Biochemist: The target is a bacterial molybdopterin cofactor biosynthesis MoaD-related C-terminal domain-containing protein: MCYQSEEVHAIPLWLLREYLKDLGGTADDEHTVVGEGWTAKLIQLRPKEVGSLRVGQVKVAFSGRSEAISQLRTQFHKKTIRAGA

The starting binder is a nanobody, numbered sequentially along its chain: EVQLVESGGGVVQPGGSLRLSCAASGFTISKFSLYWYRQAAGIERELIASIYPNGDAFYVKSVKGRFTISRDNSENTMYLQMNSLRAEDTGLYYCAKPPVSDDDDYYYYSDDYKYWGQGTLVTVSS

Modelled complex:
Amino acid sequence: MCYQSEEVHAIPLWLLREYLKDLGGTADDEHTVVGEGWTAKLIQLRPKEVGSLRVGQVKVAFSGRSEAISQLRTQFHKKTIRAGA
Amino acid sequence: EVQLVESGGGVVQPGGSLRLSCAASGFTISKFSLYWYRQAAGIERELIASIYPNGDAFYVKSVKGRFTISRDNSENTMYLQMNSLRAEDTGLYYCAKPPVSDDDDYYYYSDDYKYWGQGTLVTVSS
């Protein structure tokens, strides 16, 4: 019944939150967005070091109905491709 | 050079109000997450409010409903409106931003990369 999946992005946490809000979510706190049939938790990860650079990483953990998450992730992917290219 | 200058602190009675300012130079405030922290004597700095480029604002429980973070992009200045002040709000108040970078690769939410102002003192006493 409850489906869980996760993704990791090199996109700022606040922007991922904005994308999820654009797709019908409500953010009651800084790190959780809730929509129809889904919850997404935003987790700031330790940066990945590449030489002298530090690359920020944010995990998005989805939970809820499989169909809702599938539809959400399709639209979310379109947003993250445009931001992250 | 990135600079943050806090002002507006002072002595106020319990129940009173103050508005703190954080004047920024060397960067455009609308592009970054910005934070207010406070530090009481003998305690580590604590995050109390945050504001994000899209206008989202978040608060810790102890100030939620009493404090409001905002910014004026034309003045390149962030504000903290503090209402219903209590003795436990006494402390040194700092604004902060993540590091300036030409790259999108920097980590935005690490204390290791924050710039700080010098702080402005708020004293709540009768």

Structural biologist: All the structures and changes in binding here are predictions, not measurements.

Biochemist: Is D56->E + D105->G in the binder harmful or helpful to the complex?

Structural biologist: Neither; it is predicted to be roughly neutral, so the starting design remains the parent. In CDR2, the longer E56 keeps the salt bridges to target R17 and K21, adds packing against R17 and avoids aspartate's close approach to the like-charged target E18. In CDR3, G105 grazes target P12, and binder D102 settles against that proline. These gains bring no clear net benefit.

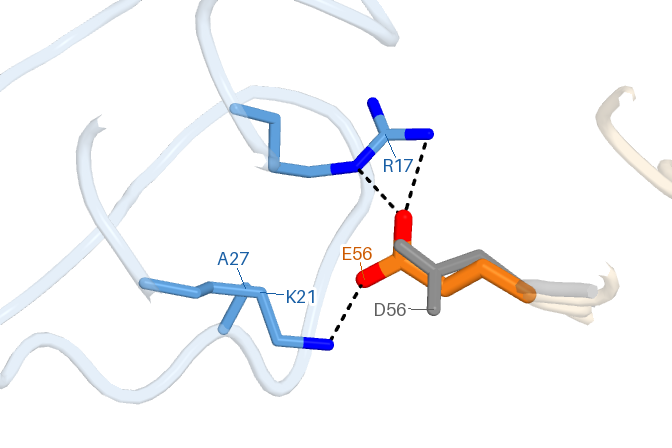
D56->E is shown with the old side chain in gray, the new one in orange, and target R17, K21 and A27 in blue. The close-ups each come from a single predicted structure, whose polar contacts are dashed; the text goes by what most predictions agree on, which may be fewer bonds.

Biochemist: With D56->E + Y108->V, is binding tightened or loosened?

Structural biologist: Tightened, by the look of the prediction, and this becomes the parent. E56 again lies against target R17 and pairs with R17 and K21. In CDR3, V108 brushes target R54 where the tyrosine has no steady contact, and binder Y109 gains packing on target P47. Since the neutral variant also contains E56, V108 may matter, but neither substitution is tested alone.

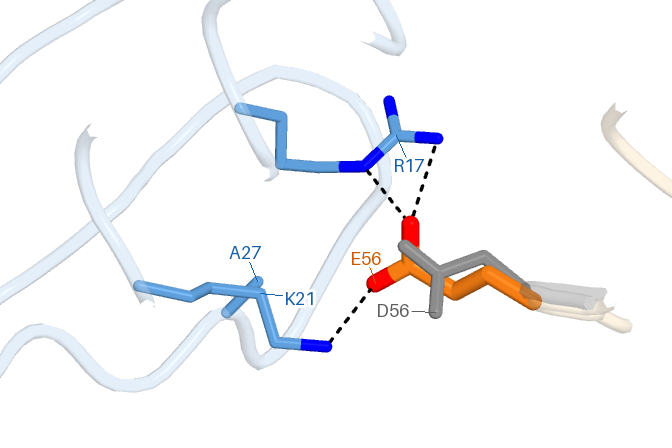
D56->E is shown beside target R17, K21 and A27.

Biochemist: Rate N54->F + Y107->S: helps, hurts, or neutral?

Structural biologist: It hurts predicted binding badly, leaving no reliable placement on the target. In the parent, CDR2's N54 rests on target W14 and hydrogen-bonds to E18, while CDR3's Y107 covers target P12 and G56. Phenylalanine cannot make that hydrogen bond, and serine offers little packing surface. Either loss could be responsible.

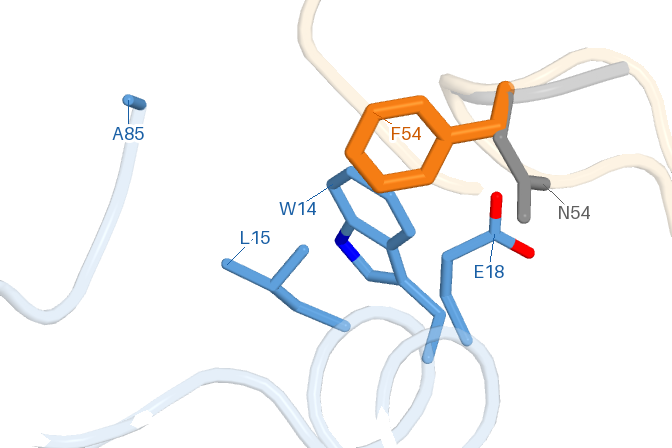
N54->F is overlaid on the parent's pose near target W14, L15 and E18.

Biochemist: Is Y52->F something I'd regret ordering?

Structural biologist: Probably; predicted binding gets far worse, with no convincing bound arrangement. Y52 in CDR2 packs against target W14, R17 and E30 and hydrogen-bonds to E30. Phenylalanine keeps the ring and lacks only the hydroxyl, which suggests that the bond to the carboxylate is important.

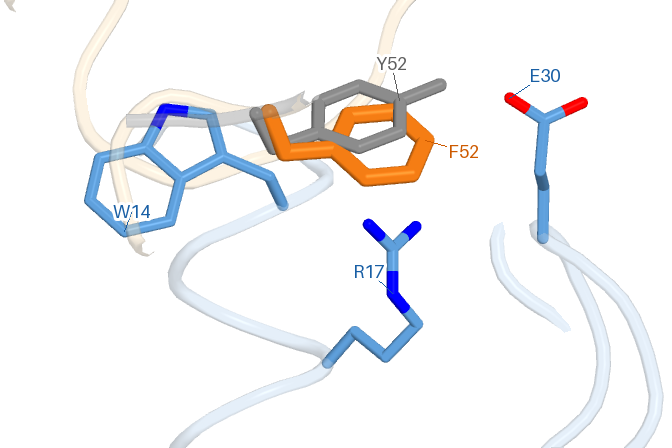
Y52->F is overlaid on the parent's pose beside target W14, R17 and E30.

Biochemist: Can you tell me whether P53->A + F58->R improves or worsens binding?

Structural biologist: It worsens it greatly in the prediction, and the binder's position becomes uncertain. In the parent's CDR2, P53 sits against target W14, and F58 against target R17, D29 and E30. Alanine may relax the loop, and arginine could be repelled by R17, but their effects cannot be separated.

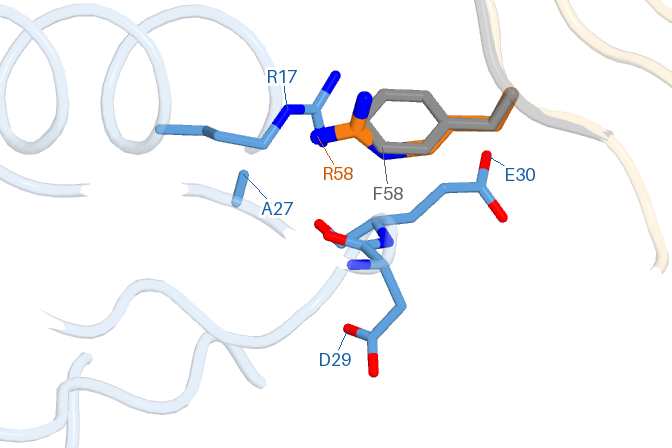
F58->R is overlaid on the parent's pose near target R17, D29 and E30.

Biochemist: If the Y52->N variant were made, would it lose grip on the target?

Structural biologist: Yes, its grip is expected to loosen sharply, and no dependable complex emerges. Asparagine can donate a hydrogen bond, but is probably too short to reach target E30 or fill the ring's space beside W14 and R17.

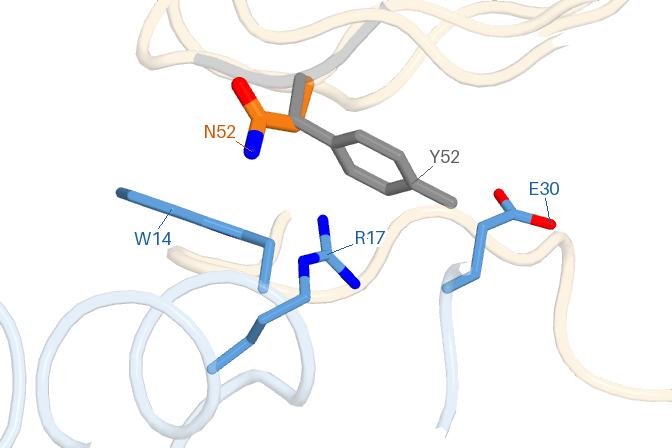
Y52->N is superimposed on the parent's pose with target W14, R17 and E30.

Biochemist: Is F58->V + Y106->Q + S110->T harmful or helpful?

Structural biologist: Very harmful in the model, which cannot place the binder reliably. Valine removes the ring that lies across target R17, D29 and E30. In the parent's CDR3, Y106 only skims target V55 and S110 has no lasting contact, so F58->V is the likeliest cause, though it is not isolated.

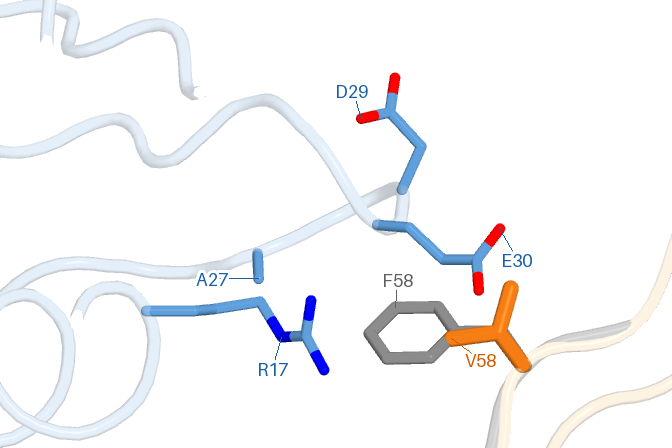
F58->V is superimposed on the parent's pose with target R17, D29 and E30.

Biochemist: With F58->W, is binding tightened or loosened?

Structural biologist: Greatly loosened, going by the prediction, with no trustworthy pose. An aromatic ring alone is apparently insufficient. The surface formed by target R17, D29 and E30 may suit phenylalanine's shape and leave too little room for an indole.

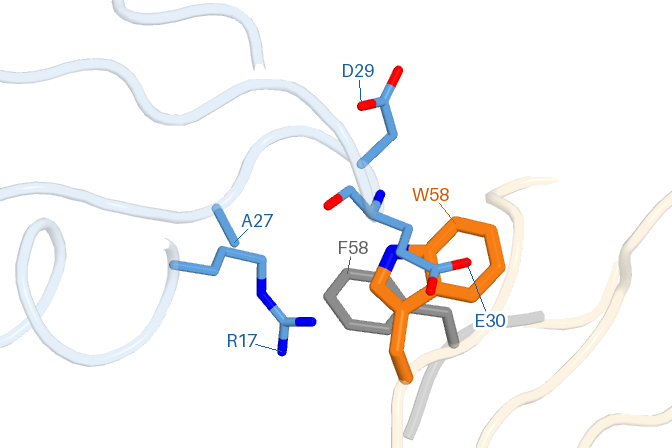
F58->W is shown with target R17, A27, D29 and E30.

Biochemist: How would you rate Y107->W: helps, hurts, or neutral?

Structural biologist: It hurts predicted binding. Tryptophan preserves the packing on target P12 and G56 and the backbone hydrogen bond with G56. Elsewhere, binder D112 loses its salt bridge to target R54. The larger ring may disturb the loop, but its own contacts don't explain the decline.

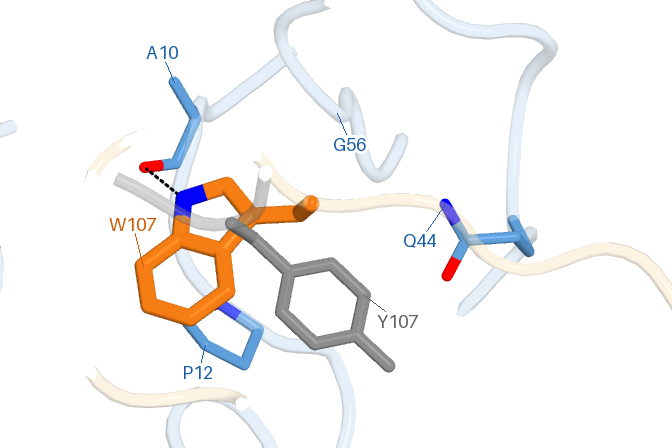
Y107->W is shown among target A10, P12, Q44 and G56.

Biochemist: Would I regret ordering V100->Y + D102->Y + D105->G?

Structural biologist: No, it improves predicted binding, and all three CDR3 substitutions pass into the new parent. None of the old residues holds a steady contact. Now Y100 meets target P12, G105 lightly touches target A83, and Y102 packs against target P12 and L15 while hydrogen-bonding to the A83 backbone. Binder Y107 also gains target A10 and I11. Covering this nonpolar patch plausibly outweighs the loss of binder D112's salt bridge to target R54, though no single substitution can take the credit.

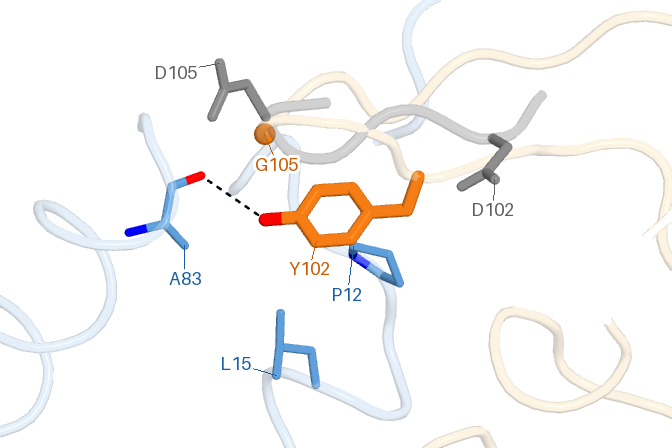
D102->Y + D105->G is shown near target P12, L15 and A83, with the old binder laid onto the new pose.

Biochemist: Does S50->N + Y107->S improve or worsen binding?

Structural biologist: It worsens computed binding severely, leaving no well-defined complex. The parent's S50, in CDR2, hydrogen-bonds to target E30, and asparagine may fit there poorly. Serine at 107 gives up the ring that contacts target A10, I11, P12 and G56 and carries a hydrogen bond to Q44. Both variants containing Y107->S fare badly, but each has another substitution too.

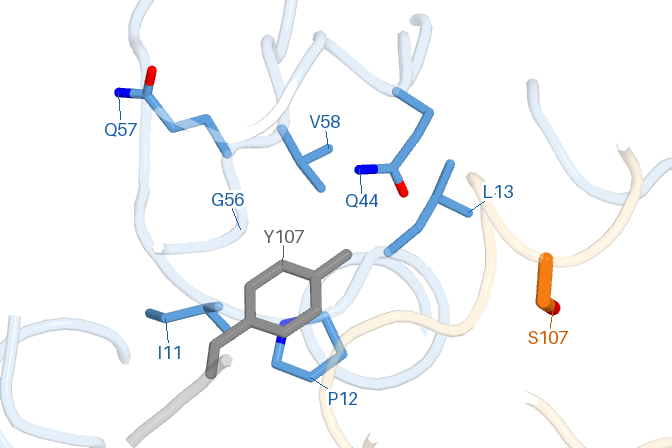
Y107->S is overlaid on the parent's pose near target I11, P12, Q44 and G56.

Biochemist: If Y52->W were made, would it lose grip?

Structural biologist: Yes, the modelled grip is far weaker and the pose is unreliable. Tryptophan is bulkier and lacks the hydroxyl that reaches target E30. Taken with phenylalanine and asparagine, this suggests that the site beside target W14 and R17 needs both tyrosine's ring and its precisely placed donor.

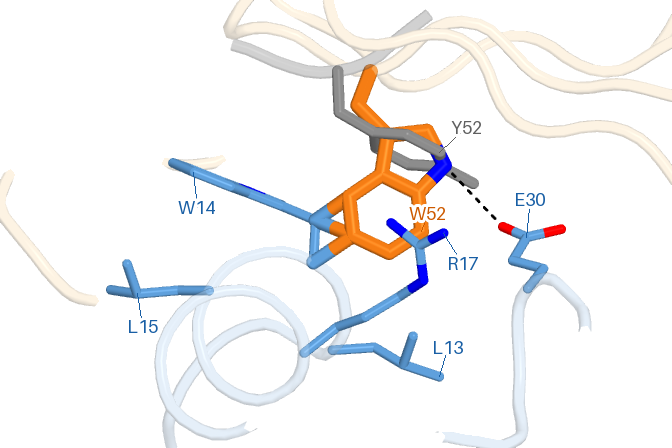
Y52->W is shown beside target W14, R17 and E30.

Biochemist: Is S50->R harmful or helpful to the complex?

Structural biologist: It is predicted to be very harmful. Arginine replaces serine's hydrogen bond to target E30 with a salt bridge and packing, which looks attractive locally. However, binder E56 loses its packing on target R17, and binder Y100 comes off target P12. Accommodating the long side chain probably costs more across the interface than the charge pair returns.

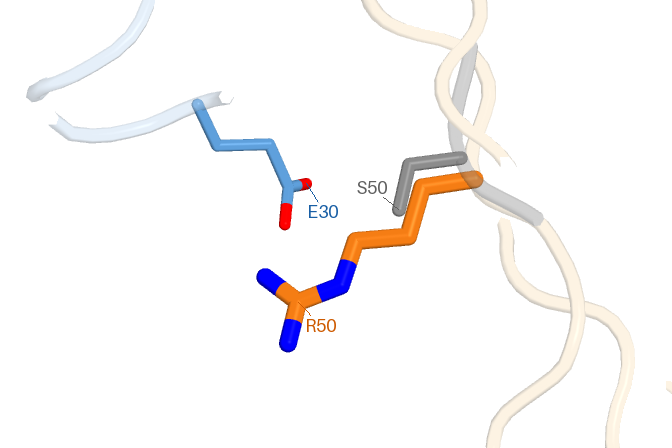
S50->R is shown next to target E30.

Biochemist: With Y52->G + E56->M, does binding tighten or loosen?

Structural biologist: It loosens drastically in the prediction, with no credible docking. Glycine removes the whole side chain that engages target W14, R17 and E30, and uncharged methionine cannot keep the salt bridges to target R17 and K21. Losing Y52 could be enough, so the cost of M56 is unknown.

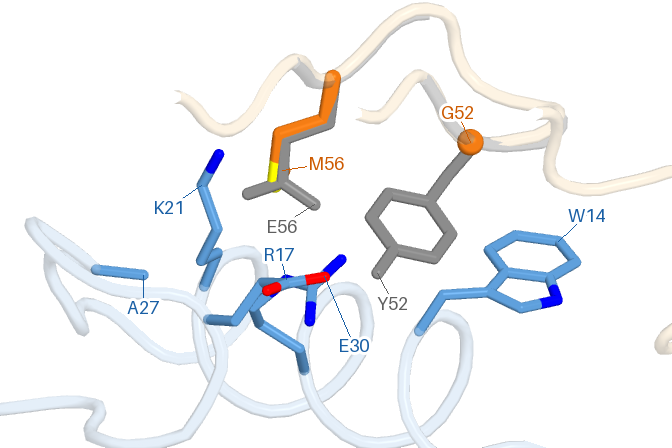
Y52->G + E56->M is overlaid on the parent's pose with target W14, R17, K21 and E30.

Biochemist: Rate Y102->I + V108->D: helps, hurts, or neutral?

Structural biologist: It hurts modelled binding a great deal, and the binder shifts. I102 keeps none of tyrosine's hold on target P12, L15 and A83, and D108 loses valine's light touch on target L53 and R54 without forming a salt bridge. Binder Y109 gains target Q44, but binder Y100 leaves target P12, and binder Y107 leaves target A10 and I11. Uncovering that nonpolar patch is a likely cause.

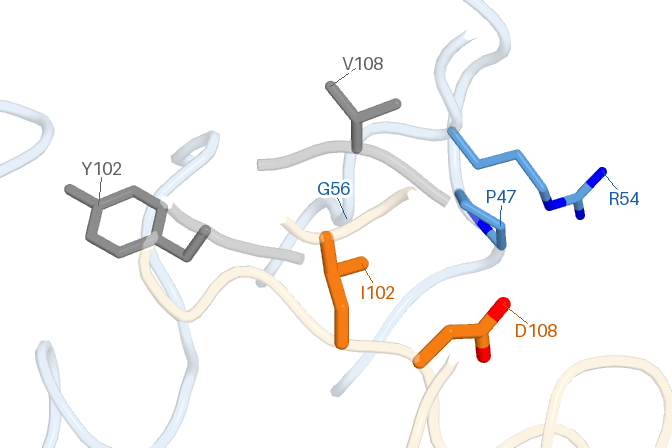
Y102->I + V108->D is shown with target P47, R54 and G56, with the old binder laid onto the new pose.

Biochemist: Is Y102->G + Y107->F an order I'd regret?

Structural biologist: Probably; binding is expected to be far worse. G102 merely grazes target P12. F107 only skims target R54, V55 and G56, without tyrosine's packing or the hydrogen bonds to target Q44 and G56. Binder Y100 and Y109 lose contacts too, although binder F58 picks up target A27. Much of CDR3 seems to come unseated, and either substitution could contribute.

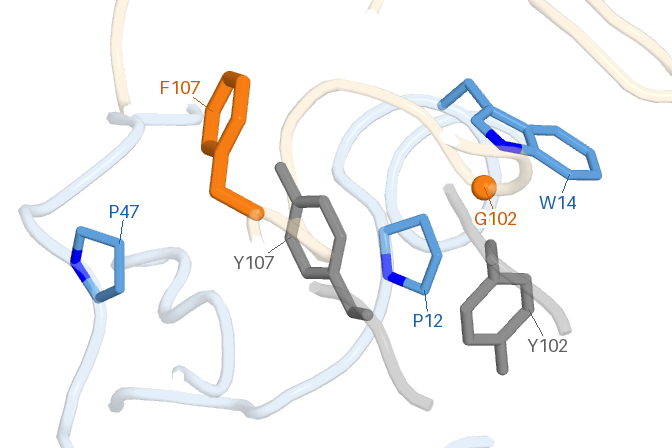
Y102->G + Y107->F is shown near target P12, W14 and P47, with the old binder laid onto the new pose.

Biochemist: Can you tell me whether P98->G improves or worsens binding?

Structural biologist: It improves predicted binding and is carried forward. Neither residue makes steady contact with the target, so the effect appears indirect. Binder Y100 moves from target P12 to pack against Q44 and G56 and hydrogen-bond to Q44, while binder Y109 gives up its own bond to Q44 and its packing on G56. Glycine's backbone freedom may let CDR3 settle more favorably.

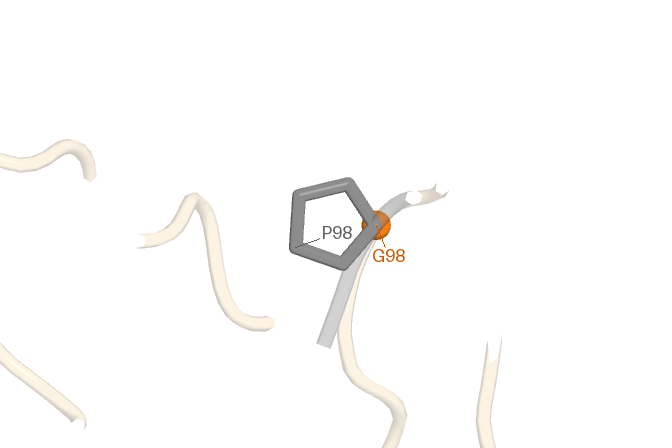
P98->G is shown with no target residue close enough to be drawn.

Biochemist: If N54->Q + Y109->E were made, would it lose grip?

Structural biologist: Yes, its predicted grip loosens greatly. Q54 stays on target W14 but loses the hydrogen bond to E18. In CDR3, E109 keeps the packing and backbone bond with target R54 and adds a salt bridge, yet loses tyrosine's contact with target P47. Binder V108 gains target L53, while binder E56 stops packing against target R17 and approaches the like-charged E18. The new charge pair apparently cannot repay these losses.

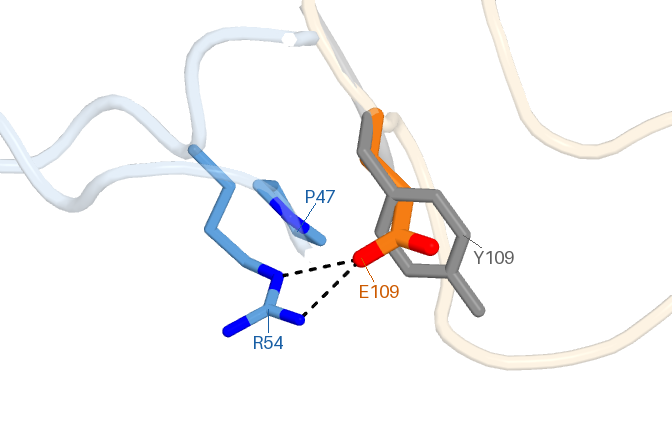
Y109->E is shown beside target P47 and R54.

Biochemist: Which design comes out best overall?

Structural biologist: The one carrying D56->E + P98->G + V100->Y + D102->Y + D105->G + Y108->V, which has a confidently modelled interface and is predicted to bind far better than the start: EVQLVESGGGVVQPGGSLRLSCAASGFTISKFSLYWYRQAAGIERELIASIYPNGEAFYVKSVKGRFTISRDNSENTMYLQMNSLRAEDTGLYYCAKGPYSYDDGYYVYSDDYKYWGQGTLVTVSS

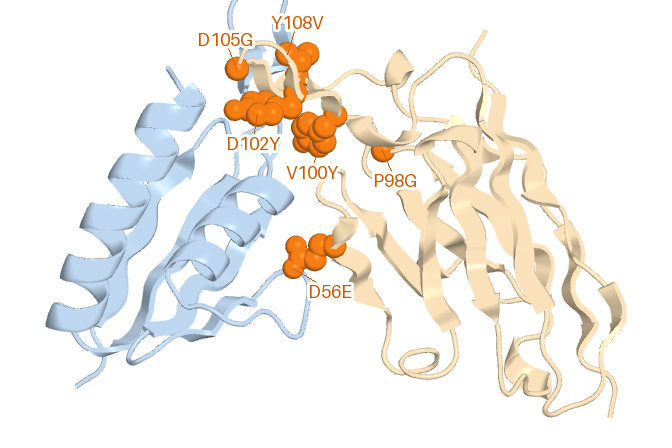
The whole final complex is shown with the target in pale blue, the binder in pale orange and the side chains that differ from the start as orange spheres.

Biochemist: What does this target want from a binder?

Structural biologist: The predictions favor a closely fitted CDR2 against the target helix bearing W14, R17, E18 and K21 and the loop bearing E30. That means a small serine at binder position 50 and tyrosine at 52, both hydrogen-bonding to target E30, with phenylalanine at 58. Binder P53 and N54 cover target W14, N54 bonds to target E18, and an acid at 56 pairs with target R17 and K21, though these three positions are only changed alongside others.

In CDR3, they favor tyrosines that combine packing with hydrogen bonds: Y100 at target Q44, Y102 at target P12, L15 and A83, Y107 across target A10 to P12, Q44 and G56, and Y109 at target P47 and R54. Glycine at binder position 98 seems to help arrange them, and G105 and V108 are compatible with that fit.

They argue against replacing binder Y52, resizing F58, enlarging S50 or Y107, and stripping the contacting rings from CDR3. A new salt bridge is also a poor guide here, since the variants that add one to target E30 or R54 lose packing elsewhere and are predicted to bind far worse.